Redesigning an antibody against a HigA family antidote protein

The target is a HigA family addiction module antidote protein from Alphaproteobacteria: MARIVSRCPTHPGALLREDVIPATERSKAEIARLLGISRQHLYDILAERKPVSPEVGVRLGKLFGNGPGLWIRMQAAYDEW

The starting binder is an antibody Fv: VH: QVQLVQSGAEVKKPGSSVKVSCKASGGTISDYTISWVRQAPGQGLEWMGWIYPEVGYTNYAQKFQGRVIITADESSNTAYMELNSLKSEDTAVYYCAKPSRRIYSGGGYTSTFALGIWGQGTMVTVSS VL: DIVLTQTPLSLPVSLGDQASISCRSSQSVLNFVLGNLLHWYLQKPGQSPKLLIYKASNRASGVPDRFSGSGSGTDFTLKISRVEAEDLGVYFCSQGDLGTSVTFGAGTKLELK

Co-folded model of the target and the binder:
């Protein structure tokens, strides 16, 4: 039996903010530059105000080496909420 | 502290399947990833795969692709590893493990797969 | 998959000795933004593995400062400045990130002479 999600799924911005970016020991400004997005765009993603688009998901996957799948799947789950 | 408690030892025949459980306490199973690692008697550690429970995203070691199924049930706070078509060489202790919570500067453990929390292990013996 | 080669496979010591264990990877484990994704574990007899060092040189919580890690890229070392009885067991290095297979070295057994 499928489970109904009873709480808001985690936005991929939260994973970036709380774990992945701190693990880099690099500034958010540097991460934004490496992703090819503005600092404000990155801040909006980290604040969960804007989505990780498919394009940004691909760039995240390339930068962190994990491919786009996790990022895109997290965002899709969040959007369905 | 999050603790991982695994199901008890099992004895299986070749060709059968086993499903090992890993229950989290003191935290939720869906916070970060859960990895499964096995160790044959007298041998080293062999990673089998991981799951990101919140979205059900899995990554399996190539050796186990097609035979291993890793799942999680948020309602019971439990992760599972199922290994099918068992052979005698699958006799091993099976561990679940997860990253520790980040508690200092220098980054989180999840993205680096530094596994700070381990279950007690589940012995699975496959014999004819 | 990245192969991790540990040397020696067995390391006999006396208590109080300095011990040094090598882990060499078949490919660089230096992630462009995450750093050296090489970790060290100790497995004592009858116990689960315990994380000692993460990202090459960072001690995990509760790990004594007699343990230190160093290295970058493909060549890594774990040192124990003065071996104590509680340090006996098998040491494993590991590597991996979100997008790759995790692999372990074969282990180095630290044991009394």
């Amino acid at each position: 039996m499928a489970r109904i999600v009873s709480r808001c799924p985690t936005h991929p911005g939260a994973l970036l903010r709380e774990d992945v970016i701190p693990a880099t020991e690099r500034s958010k400004a540097e991460i934004a530059r490496l992703l090819g997005i503005s600092r404000q765009h990155l801040y909006d993603i980290l604040a969960e105000r804007k989505p990780v688009s498919p394009e940004v998901g691909v760039r995240l996957g390339k930068l962190f080496g994990n491919g786009p799948g996790l990022w895109i799947r997290m965002q899709a789950a969040y959007d369905e909420w | 502290q999050v603790q991982l408690v695994q199901s008890g030892a099992e004895v299986k025949k070749p060709g059968s399947s086993v499903k090992v459980s890993c229950k989290a306490s003191g935290g939720t199973i869906s916070d970060y990833t859960i990895s499964w690692v096995r160790q044959a008697p007298g041998q080293g550690l062999e990673w089998m795969g991981w799951i990101y429970p919140e979205v059900g995203y899995t990554n399996y070691a190539q050796k186990f692709q097609g035979r291993v199924i890793i799942t999680a049930d948020e309602s019971s706070n439990t992760a599972y590893m199922e290994l099918n078509s068992l052979k005698s060489e699958d006799t091993a202790v099976y561990y679940c493990a997860k990253p520790s919570r980040r508690i200092y500067s220098g980054g989180g453990y999840t993205s680096t797969f530094a596994l700070g929390i381990w279950g007690q292990g589940t012995m699975v013996t496959v014999s004819s | 998959d990245i192969v991790l080669t540990q040397t020696p496979l067995s390391l006999p010591v006396s208590l109080g000795d300095q011990a040094s264990i090598s882990c060499r990877s078949s490919q660089s484990v230096l992630n462009f933004v995450l750093g050296n994704l090489l970790h060290w574990y100790l497995q004592k007899p009858g116990q689960s593995p315990k994380l000692l060092i993460y990202k090459a040189s960072n001690r995990a919580s509760g790990v004594p400062d007699r343990f230190s890690g160093s290295g970058s890229g493909t060549d890594f070392t774990l040192k124990i400045s003065r071996v104590e009885a509680e340090d006996l067991g098998v040491y494993f290095c590991s590597q991996g990130d979100l997008g790759t297979s995790v692999t372990f070295g074969a282990g180095t057994k630290l044991e009394l002479k």

The site is largely helical. On the target, acidic E18 and D19 lie beside a mostly nonpolar stretch from V20 to T24, while L63, F64, L70 and M74 offer further hydrophobic surface. Residues are numbered sequentially along each chain. All structures and binding outcomes here are computed predictions, not measurements.

Round 1 makes the swap L34Q in the light-chain loop CDR-L1, where leucine rests against target A23, T24 and F64. The result is probably a far worse binder, and the starting design remains the running best. The variant cannot be placed reliably on the target, perhaps because a polar amide suits this greasy patch poorly.

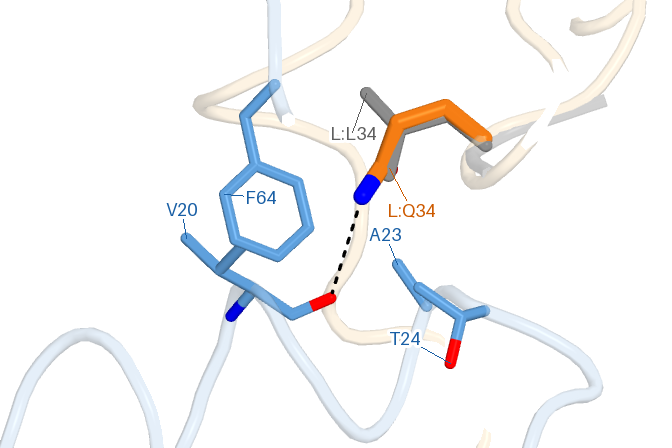
Light-chain L34Q near target V20, A23, T24 and F64, with the old side chain gray, the new one orange and the target's residues blue. Dashes in these pictures mark polar contacts in a single prediction; a bond that most other predictions lack is treated as absent in the text.

Round 2 combines heavy-chain Y57A and S111D with light-chain L34I. The tyrosine lies against target G69, L70 and R73; the serine touches target V20 and makes a backbone hydrogen bond to D19; the leucine sits as before. With these installed, the binder is expected to prove far inferior, and all three are dropped. No dependable complex emerges. Removing the ring or bringing an acid near target D19 could each hurt, but the effects cannot be separated.

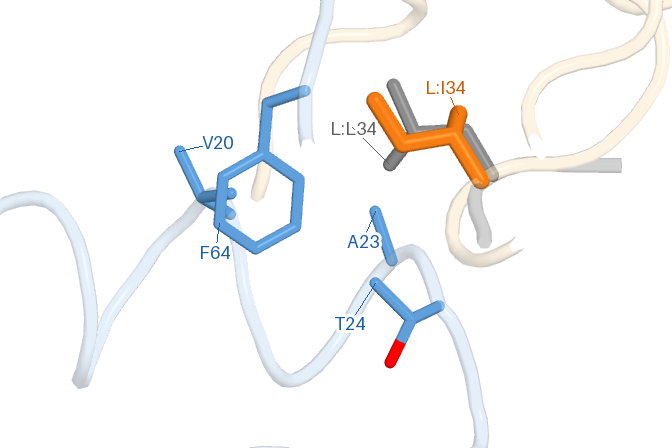
Light-chain L34I near target V20, A23, T24 and F64.

Round 3 tries heavy-chain G56P in CDR-H2, where glycine only grazes target R73. The binder bearing G56P is predicted to perform like the running best, so glycine stays. The proline backbone hydrogen-bonds to that arginine, and the loop seems to accept a stiffer residue without profiting from it.

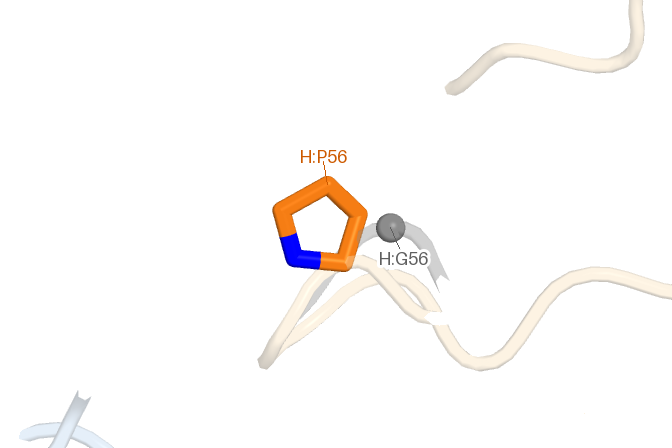
Heavy-chain G56P, with no target residue near enough to draw.

Round 4 makes heavy-chain Y57S, replacing the ring that covers target G69, L70 and R73. Under Y57S, predicted affinity goes down, and the swap is discarded. The variant's position is uncertain. Serine keeps a hydroxyl, so the missing ingredient is probably the broad aromatic surface.

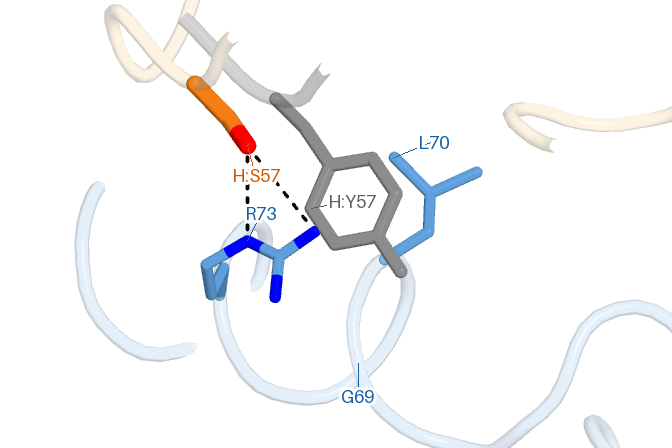
Heavy-chain Y57S near target G69, L70 and R73.

Round 5 turns to heavy-chain V55I in the same loop. Valine leans on target R73 and M74, and its backbone hydrogen-bonds to the arginine. In the V55I variant, modelled binding is stronger, and this becomes the running best. Isoleucine touches the same pair, although that hydrogen bond disappears, as does one from the heavy-chain T110 backbone to target D19. Its extra carbon may fit more snugly against the methionine and the arginine's nonpolar stem.

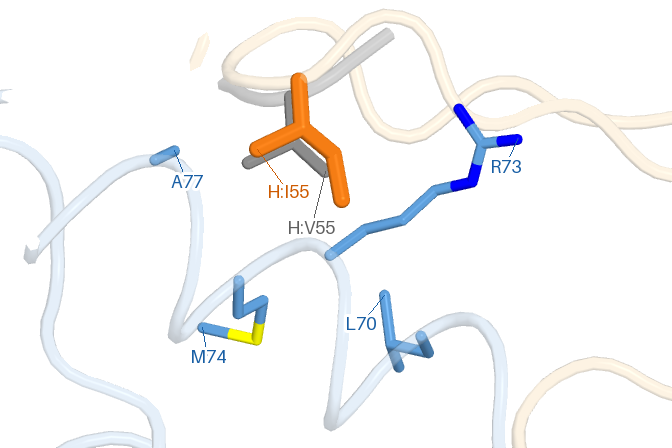
Heavy-chain V55I near target L70, R73, M74 and A77.

Round 6 introduces light-chain V33E in CDR-L1, where valine nestles among target T24, R26, L63 and F64. This is probably a much worse binder, and valine stays. No trustworthy placement is found. Although target R26 offers a positive charge, burying a carboxylate beside leucine and phenylalanine likely costs too much.

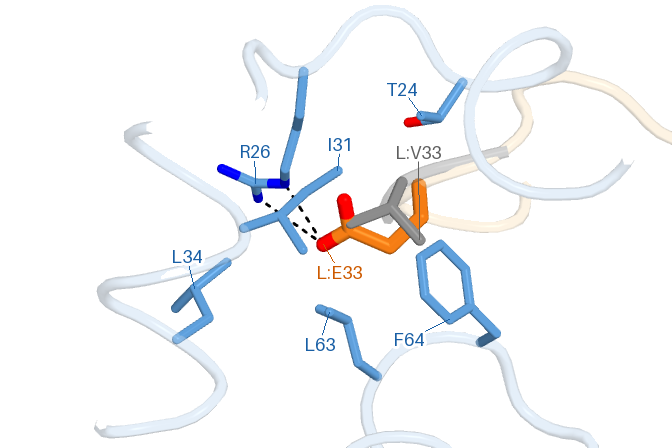
Light-chain V33E near target T24, R26, L63 and F64.

Round 7 joins heavy-chain I55T and Y109F to light-chain V33N. The isoleucine contacts target R73 and M74, the CDR-H3 tyrosine brushes target D19, and the valine occupies the pocket just described. With this trio in place, the binder is expected to be far inferior, and none is kept. Its contacts cannot be assigned with confidence. Two hydrophobic contacts turn polar at once, a plausible cause, though no single swap can be blamed.

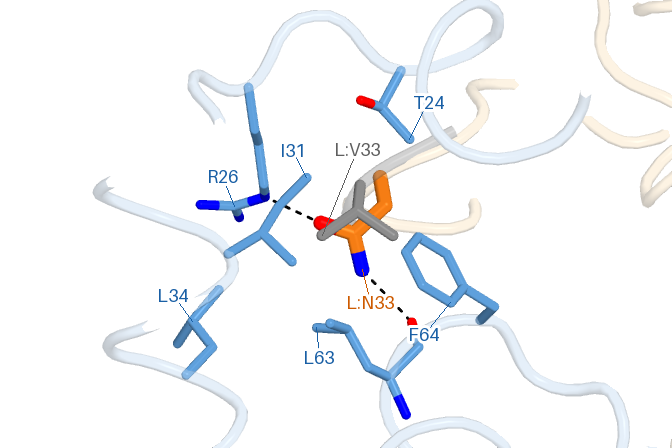
Light-chain V33N near target T24, R26, L63 and F64.

Round 8 tests heavy-chain Y57R, again at the ring over target G69, L70 and R73. The binder bearing Y57R is predicted to fall far short of the running best and is set aside. It finds no well-defined position. Arginine, like serine, lacks the aromatic ring, and it may also be repelled by target R73.

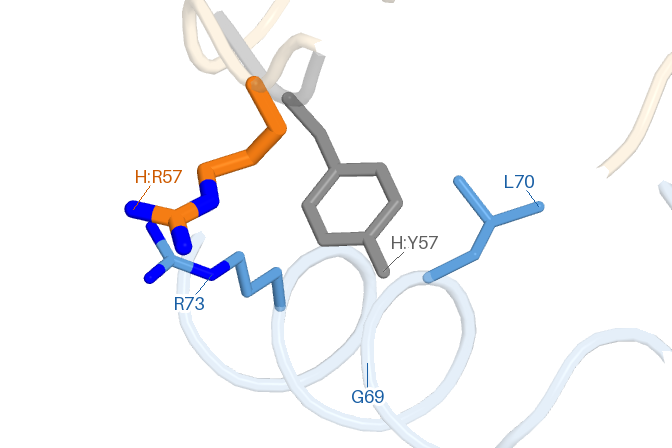
Heavy-chain Y57R, laid onto the earlier design's pose, near target G69, L70 and R73.

Round 9 makes light-chain L98F in CDR-L3, where leucine touches target N66. Under L98F, computed affinity holds steady, and leucine is retained. Phenylalanine keeps that contact and also reaches target L70 and W71. There appears to be room for a ring, but the added contact brings no evident benefit.

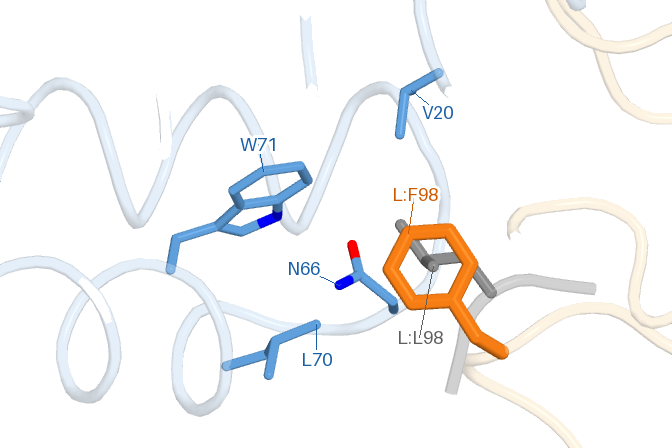
Light-chain L98F near target V20, N66, L70 and W71.

Round 10 tries light-chain K55M in CDR-L2, where lysine hydrogen-bonds to the backbone of target A23. In the K55M variant, predicted binding is weaker than in the running best, so lysine stays. Methionine makes no lasting contact, and heavy-chain Y32 loses touch with target L15. A side chain of similar length apparently cannot stand in for the amine's hydrogen bond.

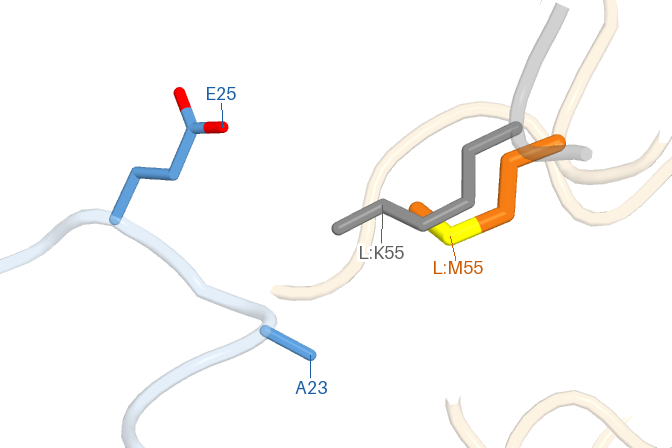
Light-chain K55M near target A23 and E25.

Round 11 combines heavy-chain D31R with light-chain V33A and G99D. The CDR-H1 aspartate has no stable partner, the valine touches target T24, R26, L63 and F64, and the CDR-L3 glycine skims target N66. The result is probably a better binder, and all three swaps enter the running best.

Heavy-chain R31 forms salt bridges with target E18 and D19, as heavy-chain R101 now does too. Light-chain A33 still touches target L63 and F64, while light-chain D99 hydrogen-bonds to target N66 and lies against L70. Replacing an acid with a base beside two target acids is an attractive explanation, but no variant isolates it.

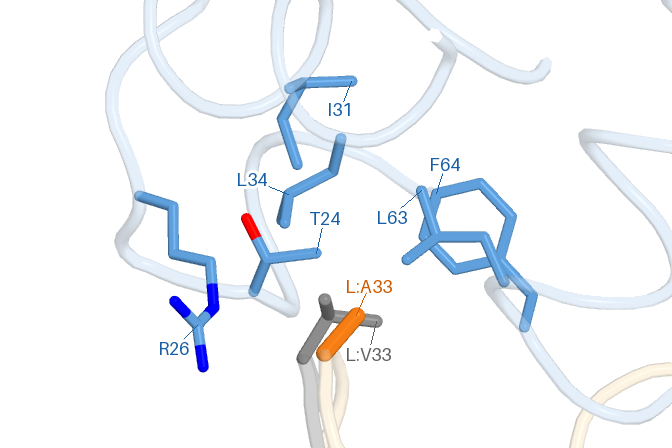
Light-chain V33A near target T24, R26, L63 and F64.

Round 12 makes light-chain F32I. Phenylalanine rests on the target's L34, and its backbone hydrogen-bonds to target R26. With F32I installed, the binder is expected to prove superior, and the swap is carried forward. Isoleucine keeps the hydrogen bond but gives up the leucine contact. Meanwhile light-chain N31 gains a hydrogen bond to the target L63 backbone, and heavy-chain S111 meets target A23. The smaller side chain may let the binder settle more closely.

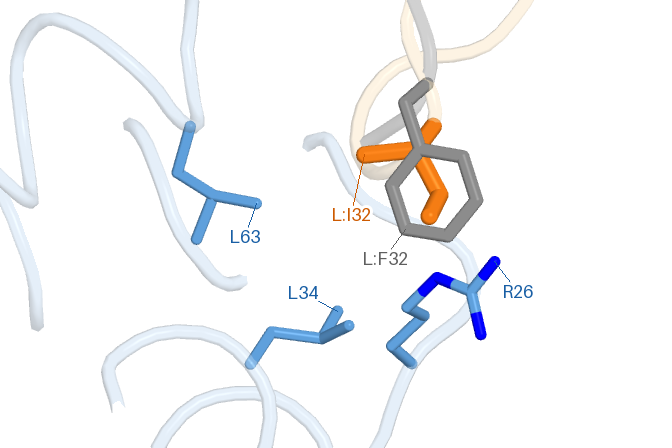
Light-chain F32I near target R26, L34 and L63.

Round 13 takes heavy-chain Y109F alone, with the tyrosine now lying against target P22. The binder bearing Y109F is predicted to underperform the running best, and tyrosine stays. Phenylalanine instead contacts target D19 and A23, and both its backbone and heavy-chain T110 hydrogen-bond to that aspartate. However, the salt bridge from heavy-chain R101 to target D19 is lost, along with packing by heavy-chain Y32 and S111. These losses may outweigh the new bonds.

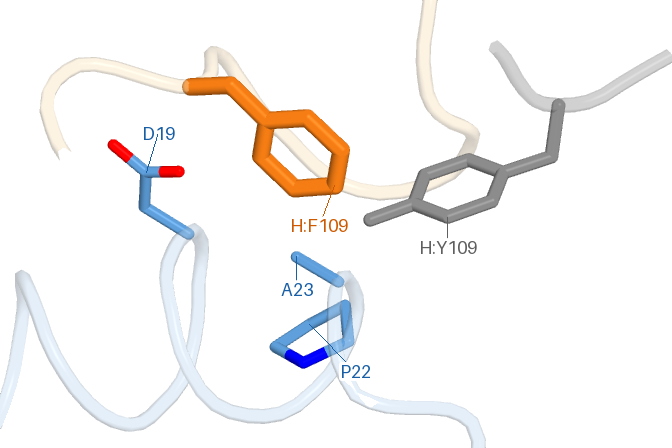
Heavy-chain Y109F, with the old binder laid onto the new pose, near target D19, P22 and A23.

Round 14 introduces heavy-chain R102N in CDR-H3, where arginine makes only glancing contact with target E18 and D19. Under R102N, modelled affinity goes down, and the swap is dropped. Asparagine finds no steady partner and the binder shifts, losing the heavy-chain R101 salt bridge and the contact of heavy-chain Y109 with target P22. Even a loosely placed positive charge may help beside this acidic patch.

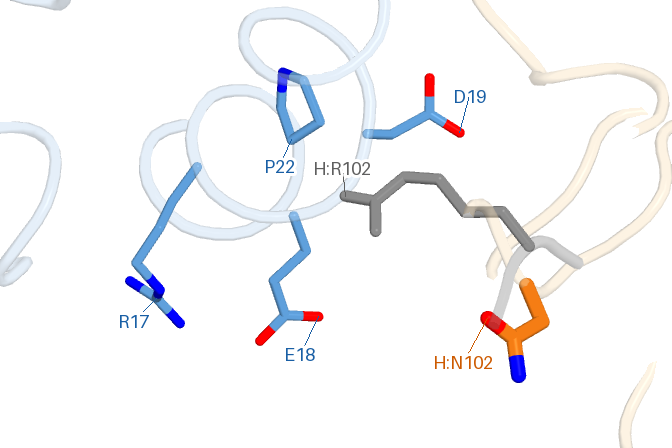
Heavy-chain R102N near target R17, E18, D19 and P22.

Round 15 tests light-chain I32P, at the residue whose backbone bonds to target R26. In the I32P variant, computed binding is far weaker, so isoleucine remains. The hydrogen bond survives, but the binder moves, and heavy-chain Y32, S111 and F113 part from target L15, A23 and V20 respectively. Proline's constrained backbone may reshape CDR-L1 enough to tilt the whole interface.

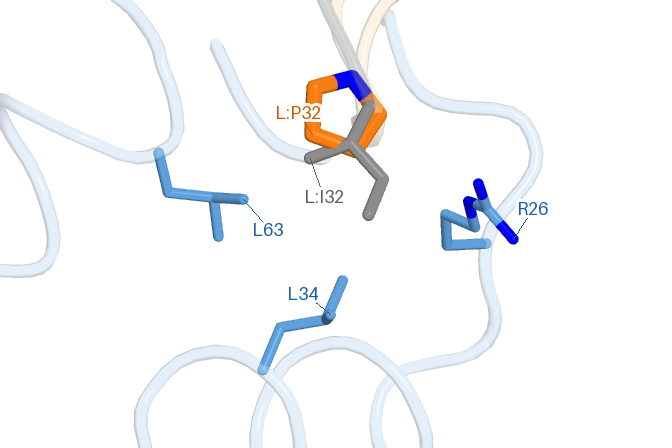
Light-chain I32P near target R26, L34 and L63.

Round 16 makes light-chain N31H. Asparagine hydrogen-bonds to the backbone of target L63 and F64 and presses against the latter. This is probably a far worse binder, and it is not kept. Histidine loses the hydrogen bond to target F64, and the binder shifts, shedding the same heavy-chain contacts as in round 15. The compact amide seems to match this stretch of backbone in a way the ring cannot.

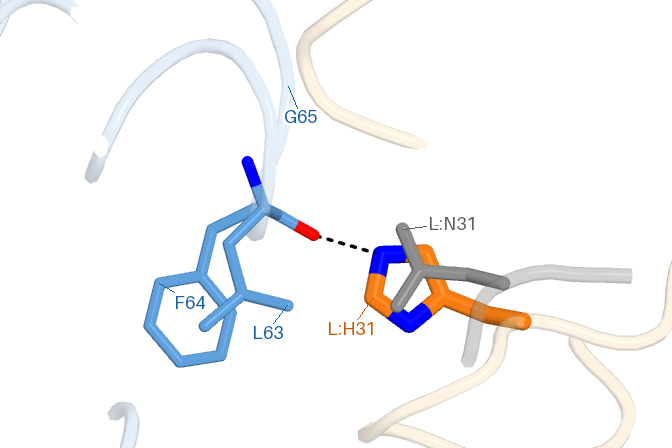
Light-chain N31H near target L63, F64 and G65.

Round 17 tries light-chain L34F, at the leucine against target A23, T24 and F64. With L34F installed, the binder is expected to be inferior, and leucine stays. Phenylalanine keeps those partners and adds target V20, but light-chain N31 loses its bond to target L63. The extra bulk may nudge the loop out of place.

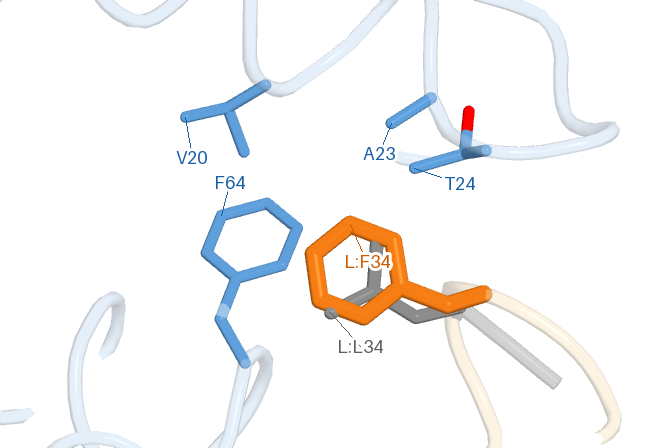
Light-chain L34F near target V20, A23, T24 and F64.

Round 18 combines heavy-chain R101Y with light-chain A33L and L98N. The arginine forms a salt bridge with target D19, the alanine touches target L63 and F64, and the leucine touches target F64 and N66. The binder bearing these swaps is predicted to fall far below the running best and is discarded. Light-chain L33 reaches further, to target R26 and L34, but heavy-chain Y101 has no lasting contact and light-chain N98 only grazes target G65. Lost charge, lost packing and crowding could all contribute.

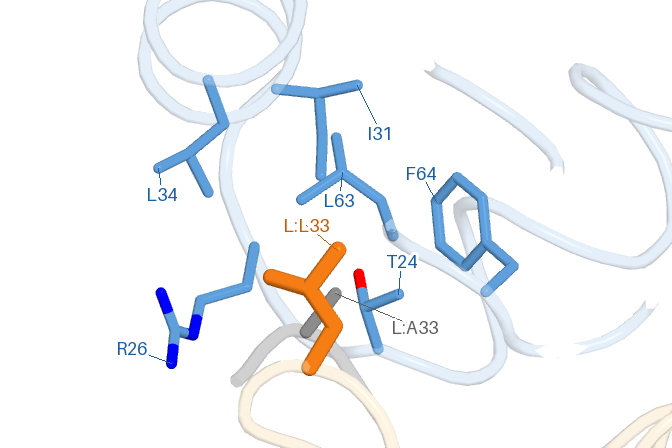
Light-chain A33L near target R26, L34, L63 and F64.

The best design overall comes from round 12 and is predicted to bind far better than the start. It carries heavy-chain D31R and V55I with light-chain F32I, V33A and G99D.

Its sequence is: VH: QVQLVQSGAEVKKPGSSVKVSCKASGGTISRYTISWVRQAPGQGLEWMGWIYPEIGYTNYAQKFQGRVIITADESSNTAYMELNSLKSEDTAVYYCAKPSRRIYSGGGYTSTFALGIWGQGTMVTVSS VL: DIVLTQTPLSLPVSLGDQASISCRSSQSVLNIALGNLLHWYLQKPGQSPKLLIYKASNRASGVPDRFSGSGSGTDFTLKISRVEAEDLGVYFCSQGDLDTSVTFGAGTKLELK

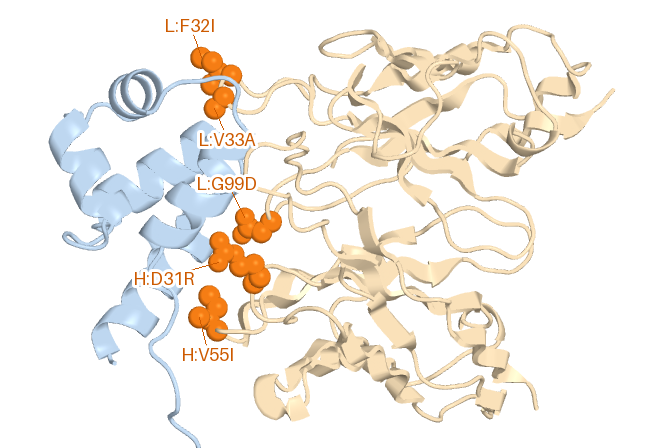
The final complex, with the target pale blue, the binder pale orange and the side chains that differ from the start as orange spheres.

Against this target, the predictions favor positive charge facing E18 and D19, supplied by arginines at heavy-chain 31, 101 and 102, although only the last was tested alone. Along the target helix bearing L70, R73 and M74, they favor isoleucine at heavy-chain 55 and tyrosine at 57. Tyrosine is also preferred at heavy-chain 109, against target P22.

Around target L63 and F64, they favor asparagine at light-chain 31 to bond with the backbone, followed by modest nonpolar side chains: isoleucine, alanine and leucine at 32 to 34. Light-chain K55 and D99 supply hydrogen bonds to target A23 and N66, though the aspartate and the alanine are supported only as part of a combination. The predictions argue against polar replacements at light-chain 33 and 34, extra bulk at light-chain 31, 32 and 34, proline at light-chain 32, and removal of the heavy-chain Y57 ring. Reaching more target residues tends to bring no predicted gain when it disturbs this arrangement.